# Mutating a nanobody against a Parcubacteria GST N-terminal domain-containing protein

The target was a GST N-terminal domain-containing protein from the Parcubacteria group.

Target sequence: MLTLYLQPFCHYCERVLRFISEHELSVHTKDISREASVATELIALGGKRQVPYLIDETAGVSMYESADIIEYLKTHYVH

Starting nanobody, numbered sequentially: QVQLQESGGGLVQPGGSLRLSCAASGSTSSIEQIGWYRQDPGKGRELVALIYRDGSTYYAGSVKGRFTISRDNAKNTVYLEMSSLKPEDTAVYYCNAQTPVSPKMRRRFWGQGTQVTVSS

Predicted starting complex, target first:
Amino acid sequence: MLTLYLQPFCHYCERVLRFISEHELSVHTKDISREASVATELIALGGKRQVPYLIDETAGVSMYESADIIEYLKTHYVH
Amino acid sequence: QVQLQESGGGLVQPGGSLRLSCAASGSTSSIEQIGWYRQDPGKGRELVALIYRDGSTYYAGSVKGRFTISRDNAKNTVYLEMSSLKPEDTAVYYCNAQTPVSPKMRRRFWGQGTQVTVSS
Repeated sequence: MLTLYLQPFCHYCERVLRFISEHELSVHTKDISREASVATELIALGGKRQVPYLIDETAGVSMYESADIIEYLKTHYVH
Repeated sequence: QVQLQESGGGLVQPGGSLRLSCAASGSTSSIEQIGWYRQDPGKGRELVALIYRDGSTYYAGSVKGRFTISRDNAKNTVYLEMSSLKPEDTAVYYCNAQTPVSPKMRRRFWGQGTQVTVSS
């Protein structure tokens, strides 16, 4: 299961979302601007209030940075 | 690599208490955070509580004030003390540890889970 933390008006988040849409990947999204608890959760998991942030529970990894996220998704989920 | 073994789950009445244990082994010195998630059937895992290397803690709002996470470094064991238990706390509880791979990337390790059932 893939989860992406994001927020509105985030150019880097939009780059990841475009990649996801273009390759029809299944990703659950969590918007840190909708609820304070989601932002607090992101800080607890990733160590800082920064988006986009990806968790891949199936592979057991998580990471920051849109470019690294896109390369990871490309390598592991796009054939 | 990190291995995690949960124990302490069981059946308890509403208002009761239970203590979960998570014994960590392997490369435990690299663990930057460790804690508990829970899962209802057919749903994703919900973060419950974490303890960090420096001893600071995080609690989800739904359990704050009722659950306490702690660590015994000599035993490489993390505890979740649950009190004032409600039927809503019924779930499989999973231990999870996170280790750094790089400044931007983490590895995540899971135990096999322990069932907690709160029912009259």

All structures and binding outcomes here were computed, and none was measured.

## Round 1: R108→T

The nanobody mutation R108→T was predicted to destabilize binding. R108, in CDR3, had rested against target I55 and G60, formed a salt bridge with E57 and paired its backbone with that of G60. The mutant could not be placed reliably, but a short, branched threonine probably could not replace arginine's reach. The starting design remained the baseline.

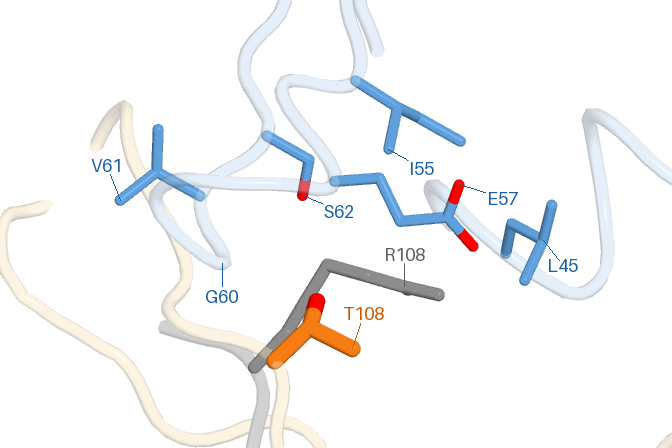
R108→T, with the old side chain gray, the new one orange, and target residues including I55, E57 and G60 blue. The close-ups each come from a single predicted structure, whose polar contacts are dashed; some don't hold up in repeat predictions, and the text doesn't count them.

## Round 2: M105→R

Carrying M105→R, the modelled complex appeared about as stable as the baseline. This CDR3 methionine had lain against target strand residues V61 and M63, whereas arginine kept only the M63 contact. The salt bridge from nanobody K104 to target D68 also disappeared, suggesting that it was dispensable. The mutation was not kept.

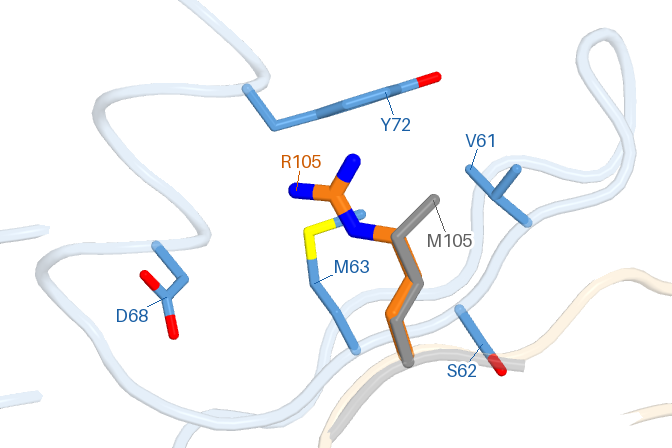
M105→R beside target V61, M63, D68 and Y72.

## Round 3: M105→R + R106→N + R108→L

Under M105→R + R106→N + R108→L, predicted binding was better. Within CDR3, R105 touched both target V61 and M63, as methionine had, and N106 preserved the backbone hydrogen bond to target S62. L108 gave up target I55 and the E57 salt bridge, kept the G60 backbone bond, and settled against G60, V61 and S62.

Elsewhere, nanobody Q33 gained a hydrogen bond to the backbone of target A44. In the framework, R45 came against target E57 and W110 bonded to its backbone. Leucine's nonpolar fit along the strand may have helped, though no single mutation could take the credit. This triple mutant became the baseline.

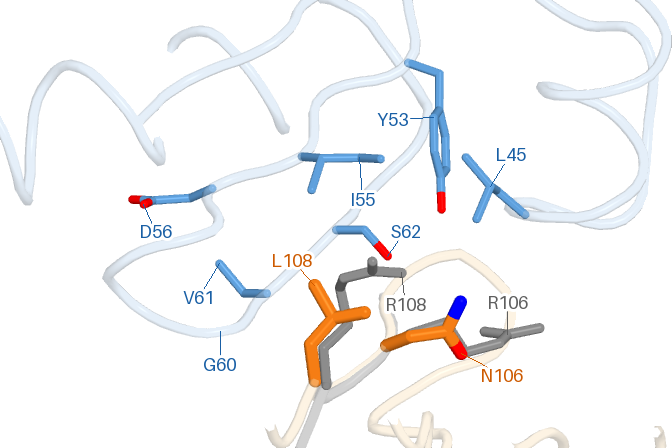
R108→L and R106→N near target Y53, I55, G60, V61 and S62.

## Round 4: R105→I + R107→G + L108→H

With R105→I + R107→G + L108→H, the nanobody was expected to bind less strongly. R105 and L108 had covered the target strand from G60 to M63, while R107 only grazed G60. No dependable model of the complex emerged. Glycine may have loosened CDR3, or the other replacements may have fitted the strand poorly. The baseline stood.

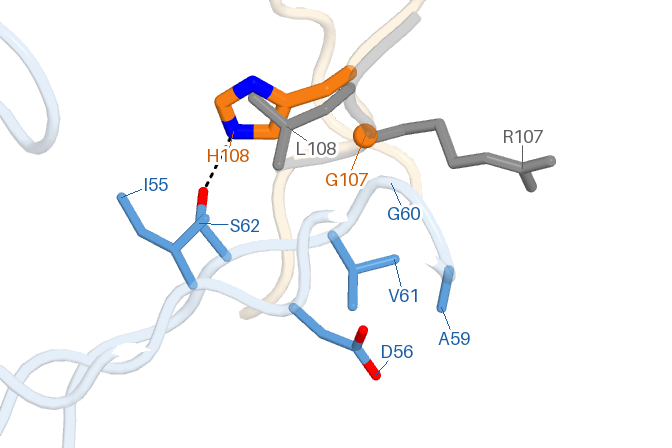
L108→H and R107→G near target I55, A59, G60 and V61.

## Round 5: N106→T

The computed verdict on N106→T was strongly destabilizing. N106 had shared a backbone hydrogen bond with target S62, which threonine could in principle also make, so that contact did not explain the loss. The mutant's placement was uncertain, but branching close to the backbone might have crowded the pairing. Asparagine stayed.

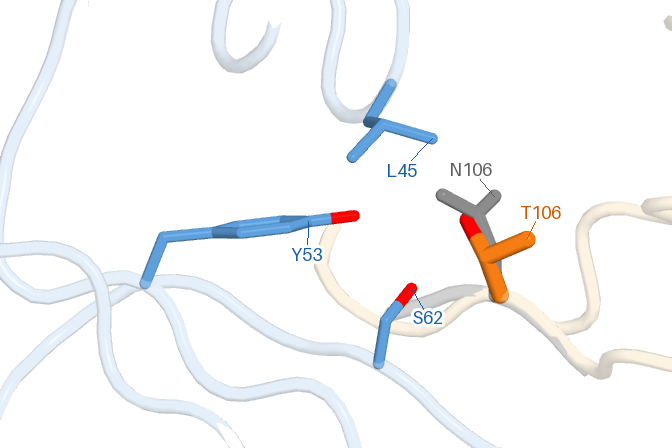
N106→T beside target L45, Y53 and S62.

## Round 6: Q98→Y + N106→T + L108→Q

The complex carrying Q98→Y + N106→T + L108→Q appeared far less stable than the baseline in the prediction. Q98, early in CDR3, had hydrogen-bonded to the backbone of target helix residue L45. Tyrosine brought much more bulk there, and glutamine made position 108 polar, but their contacts could not be established. Since N106→T was already very costly alone, the round said little about the other two. None was kept.

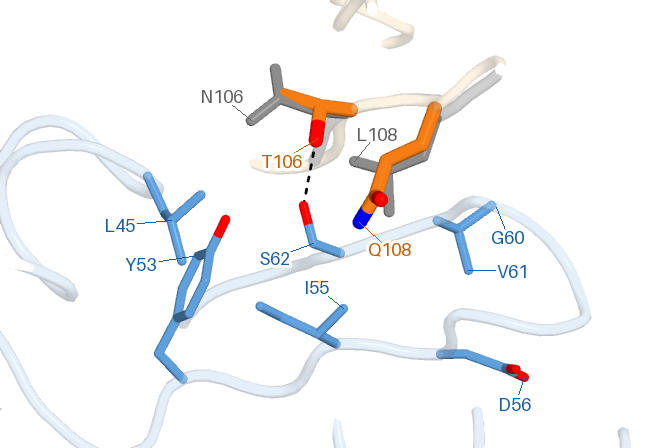
L108→Q and N106→T near target L45, Y53, G60 and S62.

## Round 7: L108→K

Under L108→K, modelled binding was far worse. Leucine had fitted against target G60, V61 and S62, and the lysine mutant gave no trustworthy arrangement. Positive charge alone was an unlikely cause, because the starting design had accommodated arginine here. More plausibly, lysine lost leucine's compact fit without recovering arginine's interactions. L108 was retained.

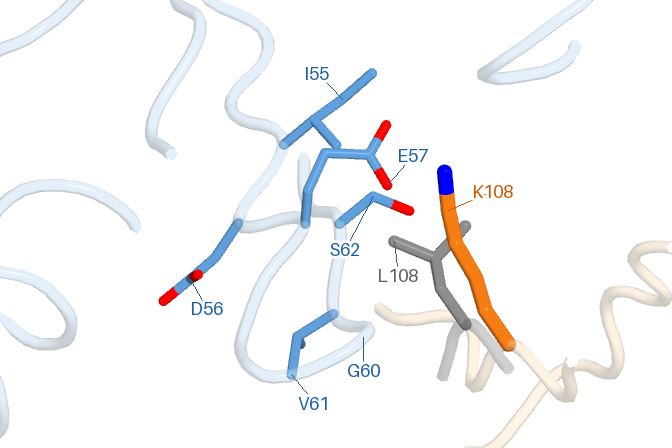
L108→K beside target E57, G60, V61 and S62.

## Round 8: N106→Y

Mutated by N106→Y, the nanobody was predicted to bind less strongly. Tyrosine kept the same backbone hydrogen bond to target S62, so the contacts left the decline unexplained. The large ring gained no steady interaction and may simply have been harder to accommodate. The baseline did not change.

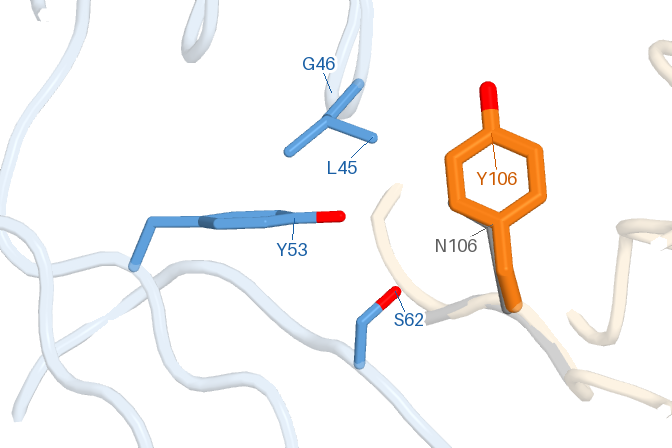
N106→Y beside target L45, G46, Y53 and S62.

## Round 9: Y58→F + R105→I + N106→R

The combination Y58→F + R105→I + N106→R was computed to be destabilizing. Y58, in CDR2, had leaned on target helix residues T40 and A44, while R105 and N106 met the strand at V61 to M63. The mutations removed a hydroxyl at 58, introduced branching at 105 and restored the original arginine at 106. Without a reliable structure or separate tests, their effects could not be untangled. All were dropped.

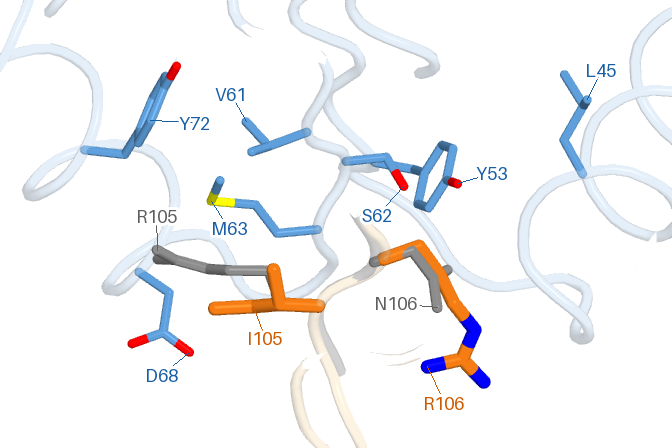
N106→R and R105→I near target Y53, V61, S62 and M63.

## Round 10: L108→V

Carrying L108→V, the predicted complex appeared much less stable than the baseline. Valine is also hydrophobic, but it is shorter and branches nearer the backbone. Its position was unresolved, though it probably could not match leucine's coverage of target G60, V61 and S62. Together with the similarly shaped threonine in round 1, this suggested that reach and shape mattered at 108. Leucine stayed.

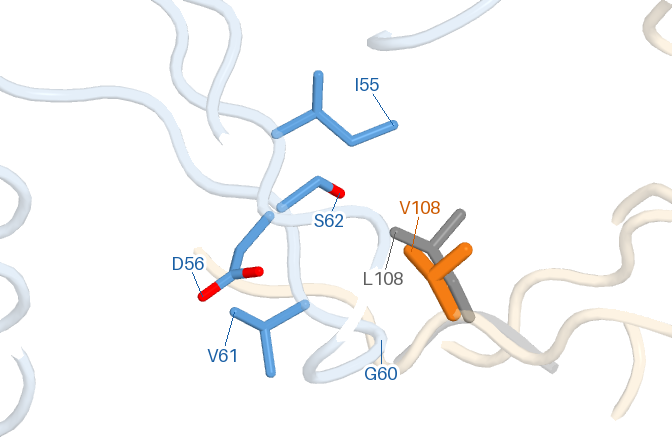
L108→V beside target I55, G60, V61 and S62.

## Round 11: L50→F + Y52→G + N106→L

Under L50→F + Y52→G + N106→L, computed binding was far worse. In CDR2, L50 had touched target A44 and Y52 had hydrogen-bonded to its backbone. Glycine removed the tyrosine side chain, phenylalanine may have crowded the helix, and leucine replaced a polar amide beside target S62. Any of these could have contributed, and no convincing bound structure was available to decide. The baseline held.

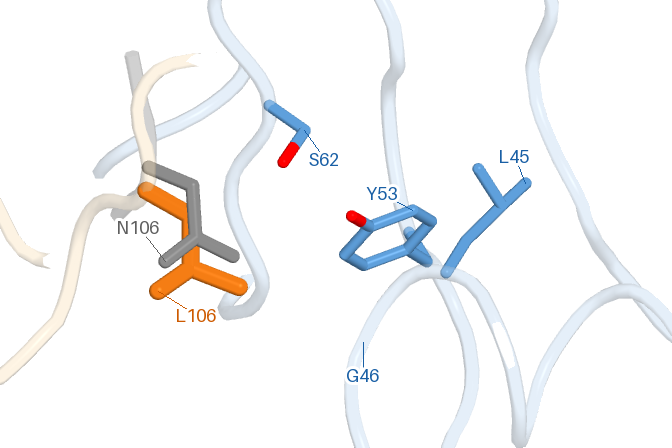
N106→L beside target L45, G46, Y53 and S62.

## Round 12: E32→D

With E32→D, the nanobody was expected to bind more strongly. Neither residue at this CDR1 position made steady contact with the target, so the contacts did not explain the gain. Shortening the acidic side chain might have acted indirectly, perhaps through neighbouring Q33 and its bond to target A44. D32 joined the baseline.

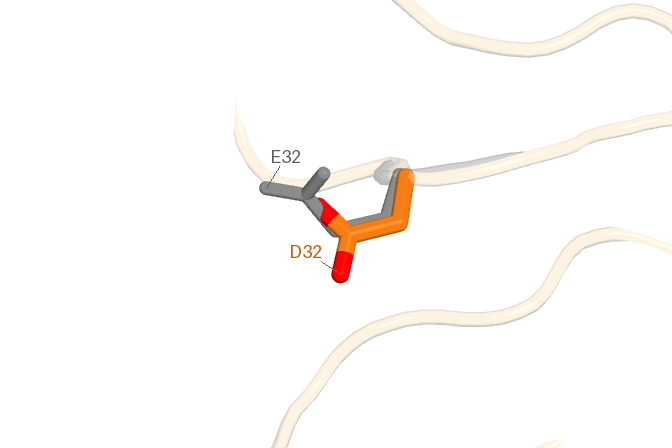
E32→D, with no target residue close enough to be drawn.

## Round 13: K104→N

K104→N was predicted to be strongly stabilizing. In CDR3, lysine had paired its backbone with target Y64, touched E65 and formed a salt bridge with D68. Asparagine kept the Y64 and E65 interactions, lost the salt bridge and gained a hydrogen bond to target loop residue K48.

A neutral amide can accept a hydrogen bond from K48, whereas another lysine would tend to repel it, which plausibly explained the gain. Round 2 had also suggested that the D68 bridge was cheap to lose. N104 was carried forward.

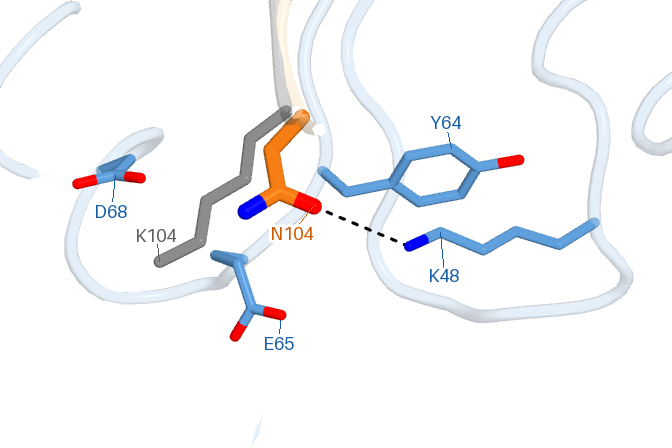
K104→N beside target K48, Y64, E65 and D68.

## Round 14: L50→E + Y58→K + N104→L

Carrying L50→E + Y58→K + N104→L, the modelled complex appeared far less stable than the baseline. Charged side chains replaced the CDR2 residues covering target T40 and A44, and leucine's side chain could not hydrogen-bond to target K48. Burying charge and losing that bond were both plausible costs, although the binding geometry remained uncertain. The mutations were discarded.

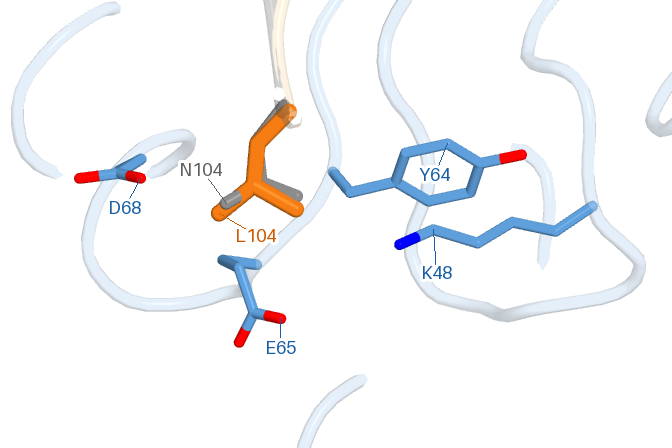
N104→L beside target K48, Y64, E65 and D68.

## Round 15: Y52→W + R105→P + L108→W

Under Y52→W + R105→P + L108→W, predicted binding was much worse. Y52 had bonded to the backbone of target A44, R105 had lain against V61 and M63, and L108 against G60 and V61. The mutant had no well-defined placement. Proline may have distorted the stretch of CDR3 paired with the target strand, and either tryptophan may have been too bulky. The baseline was unchanged.

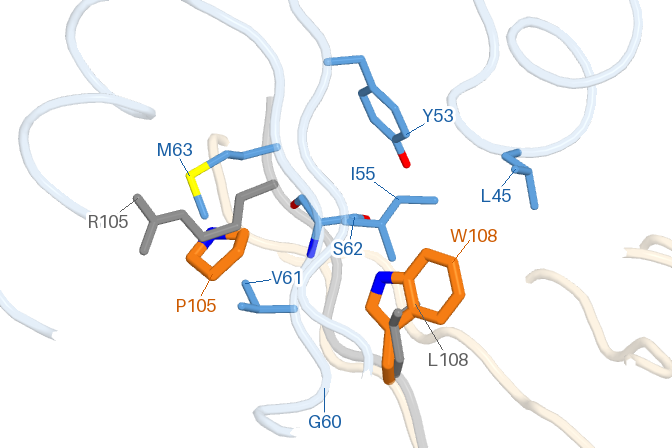
L108→W and R105→P laid onto the earlier design's pose, near target G60, V61, S62 and M63.

## Round 16: Q98→E

Mutated by Q98→E, the nanobody was expected to bind far less strongly. Glutamine had hydrogen-bonded to the backbone of target L45, while glutamate only brushed L45, Y53 and S62. The two are nearly the same size, but glutamate lacks the amide that can donate to a backbone carbonyl. The likely cost was a lost bond and an unpartnered charge at the interface. Q98 was retained.

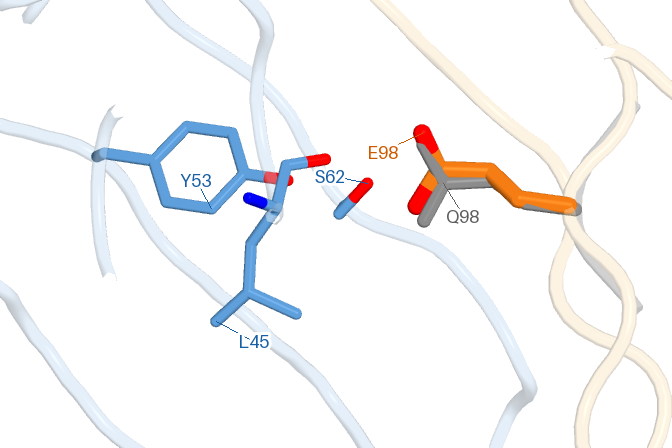
Q98→E beside target L45, Y53 and S62.

## The resulting nanobody

The best design carried E32→D + K104→N + M105→R + R106→N + R108→L. It had a confidently modelled interface and was predicted to bind far better than the starting nanobody.

Final sequence: QVQLQESGGGLVQPGGSLRLSCAASGSTSSIDQIGWYRQDPGKGRELVALIYRDGSTYYAGSVKGRFTISRDNAKNTVYLEMSSLKPEDTAVYYCNAQTPVSPNRNRLFWGQGTQVTVSS

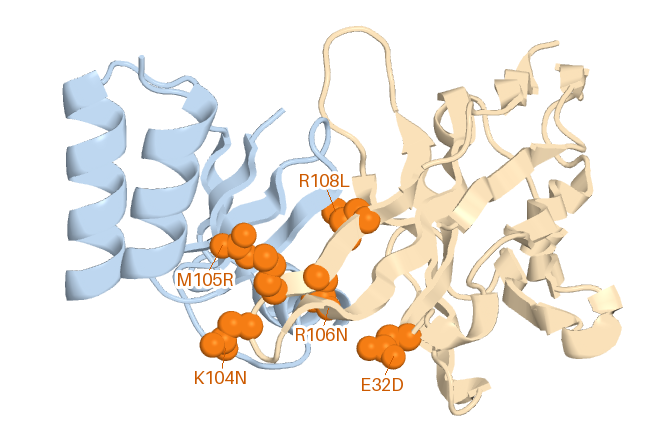
The whole final complex, with the target pale blue, the nanobody pale orange and the side chains that differ from the start as orange spheres.

## What this target wants from a binder

The predictions favored a CDR3 running along the target's strand, with nanobody positions 104, 106 and 108 pairing backbone to backbone with target Y64, S62 and G60. The clearest gain came from a small, neutral hydrogen-bonding partner for target K48, asparagine at 104. Asparagine also beat threonine and tyrosine at 106, and leucine beat lysine and valine at 108. At 105, the long side chains of methionine and arginine served about equally.

Against the target helix, the favored design used Q98 to bond to the backbone of target L45, Q33 and Y52 to bond to that of A44, and L47, L50 and Y58 for nonpolar contact. The CDR2 positions were changed only in combinations, so their individual needs were less certain. Framework R45 and W110 held target E57, and aspartate was preferred to glutamate at nanobody position 32 despite making no steady contact.

The predictions argued against glutamate at 98, lysine at 104, threonine or tyrosine at 106, and lysine or short, branched residues at 108. Even conservative-looking swaps were costly, and salt bridges were a poor guide, since the best design had given up those to target E57 and D68.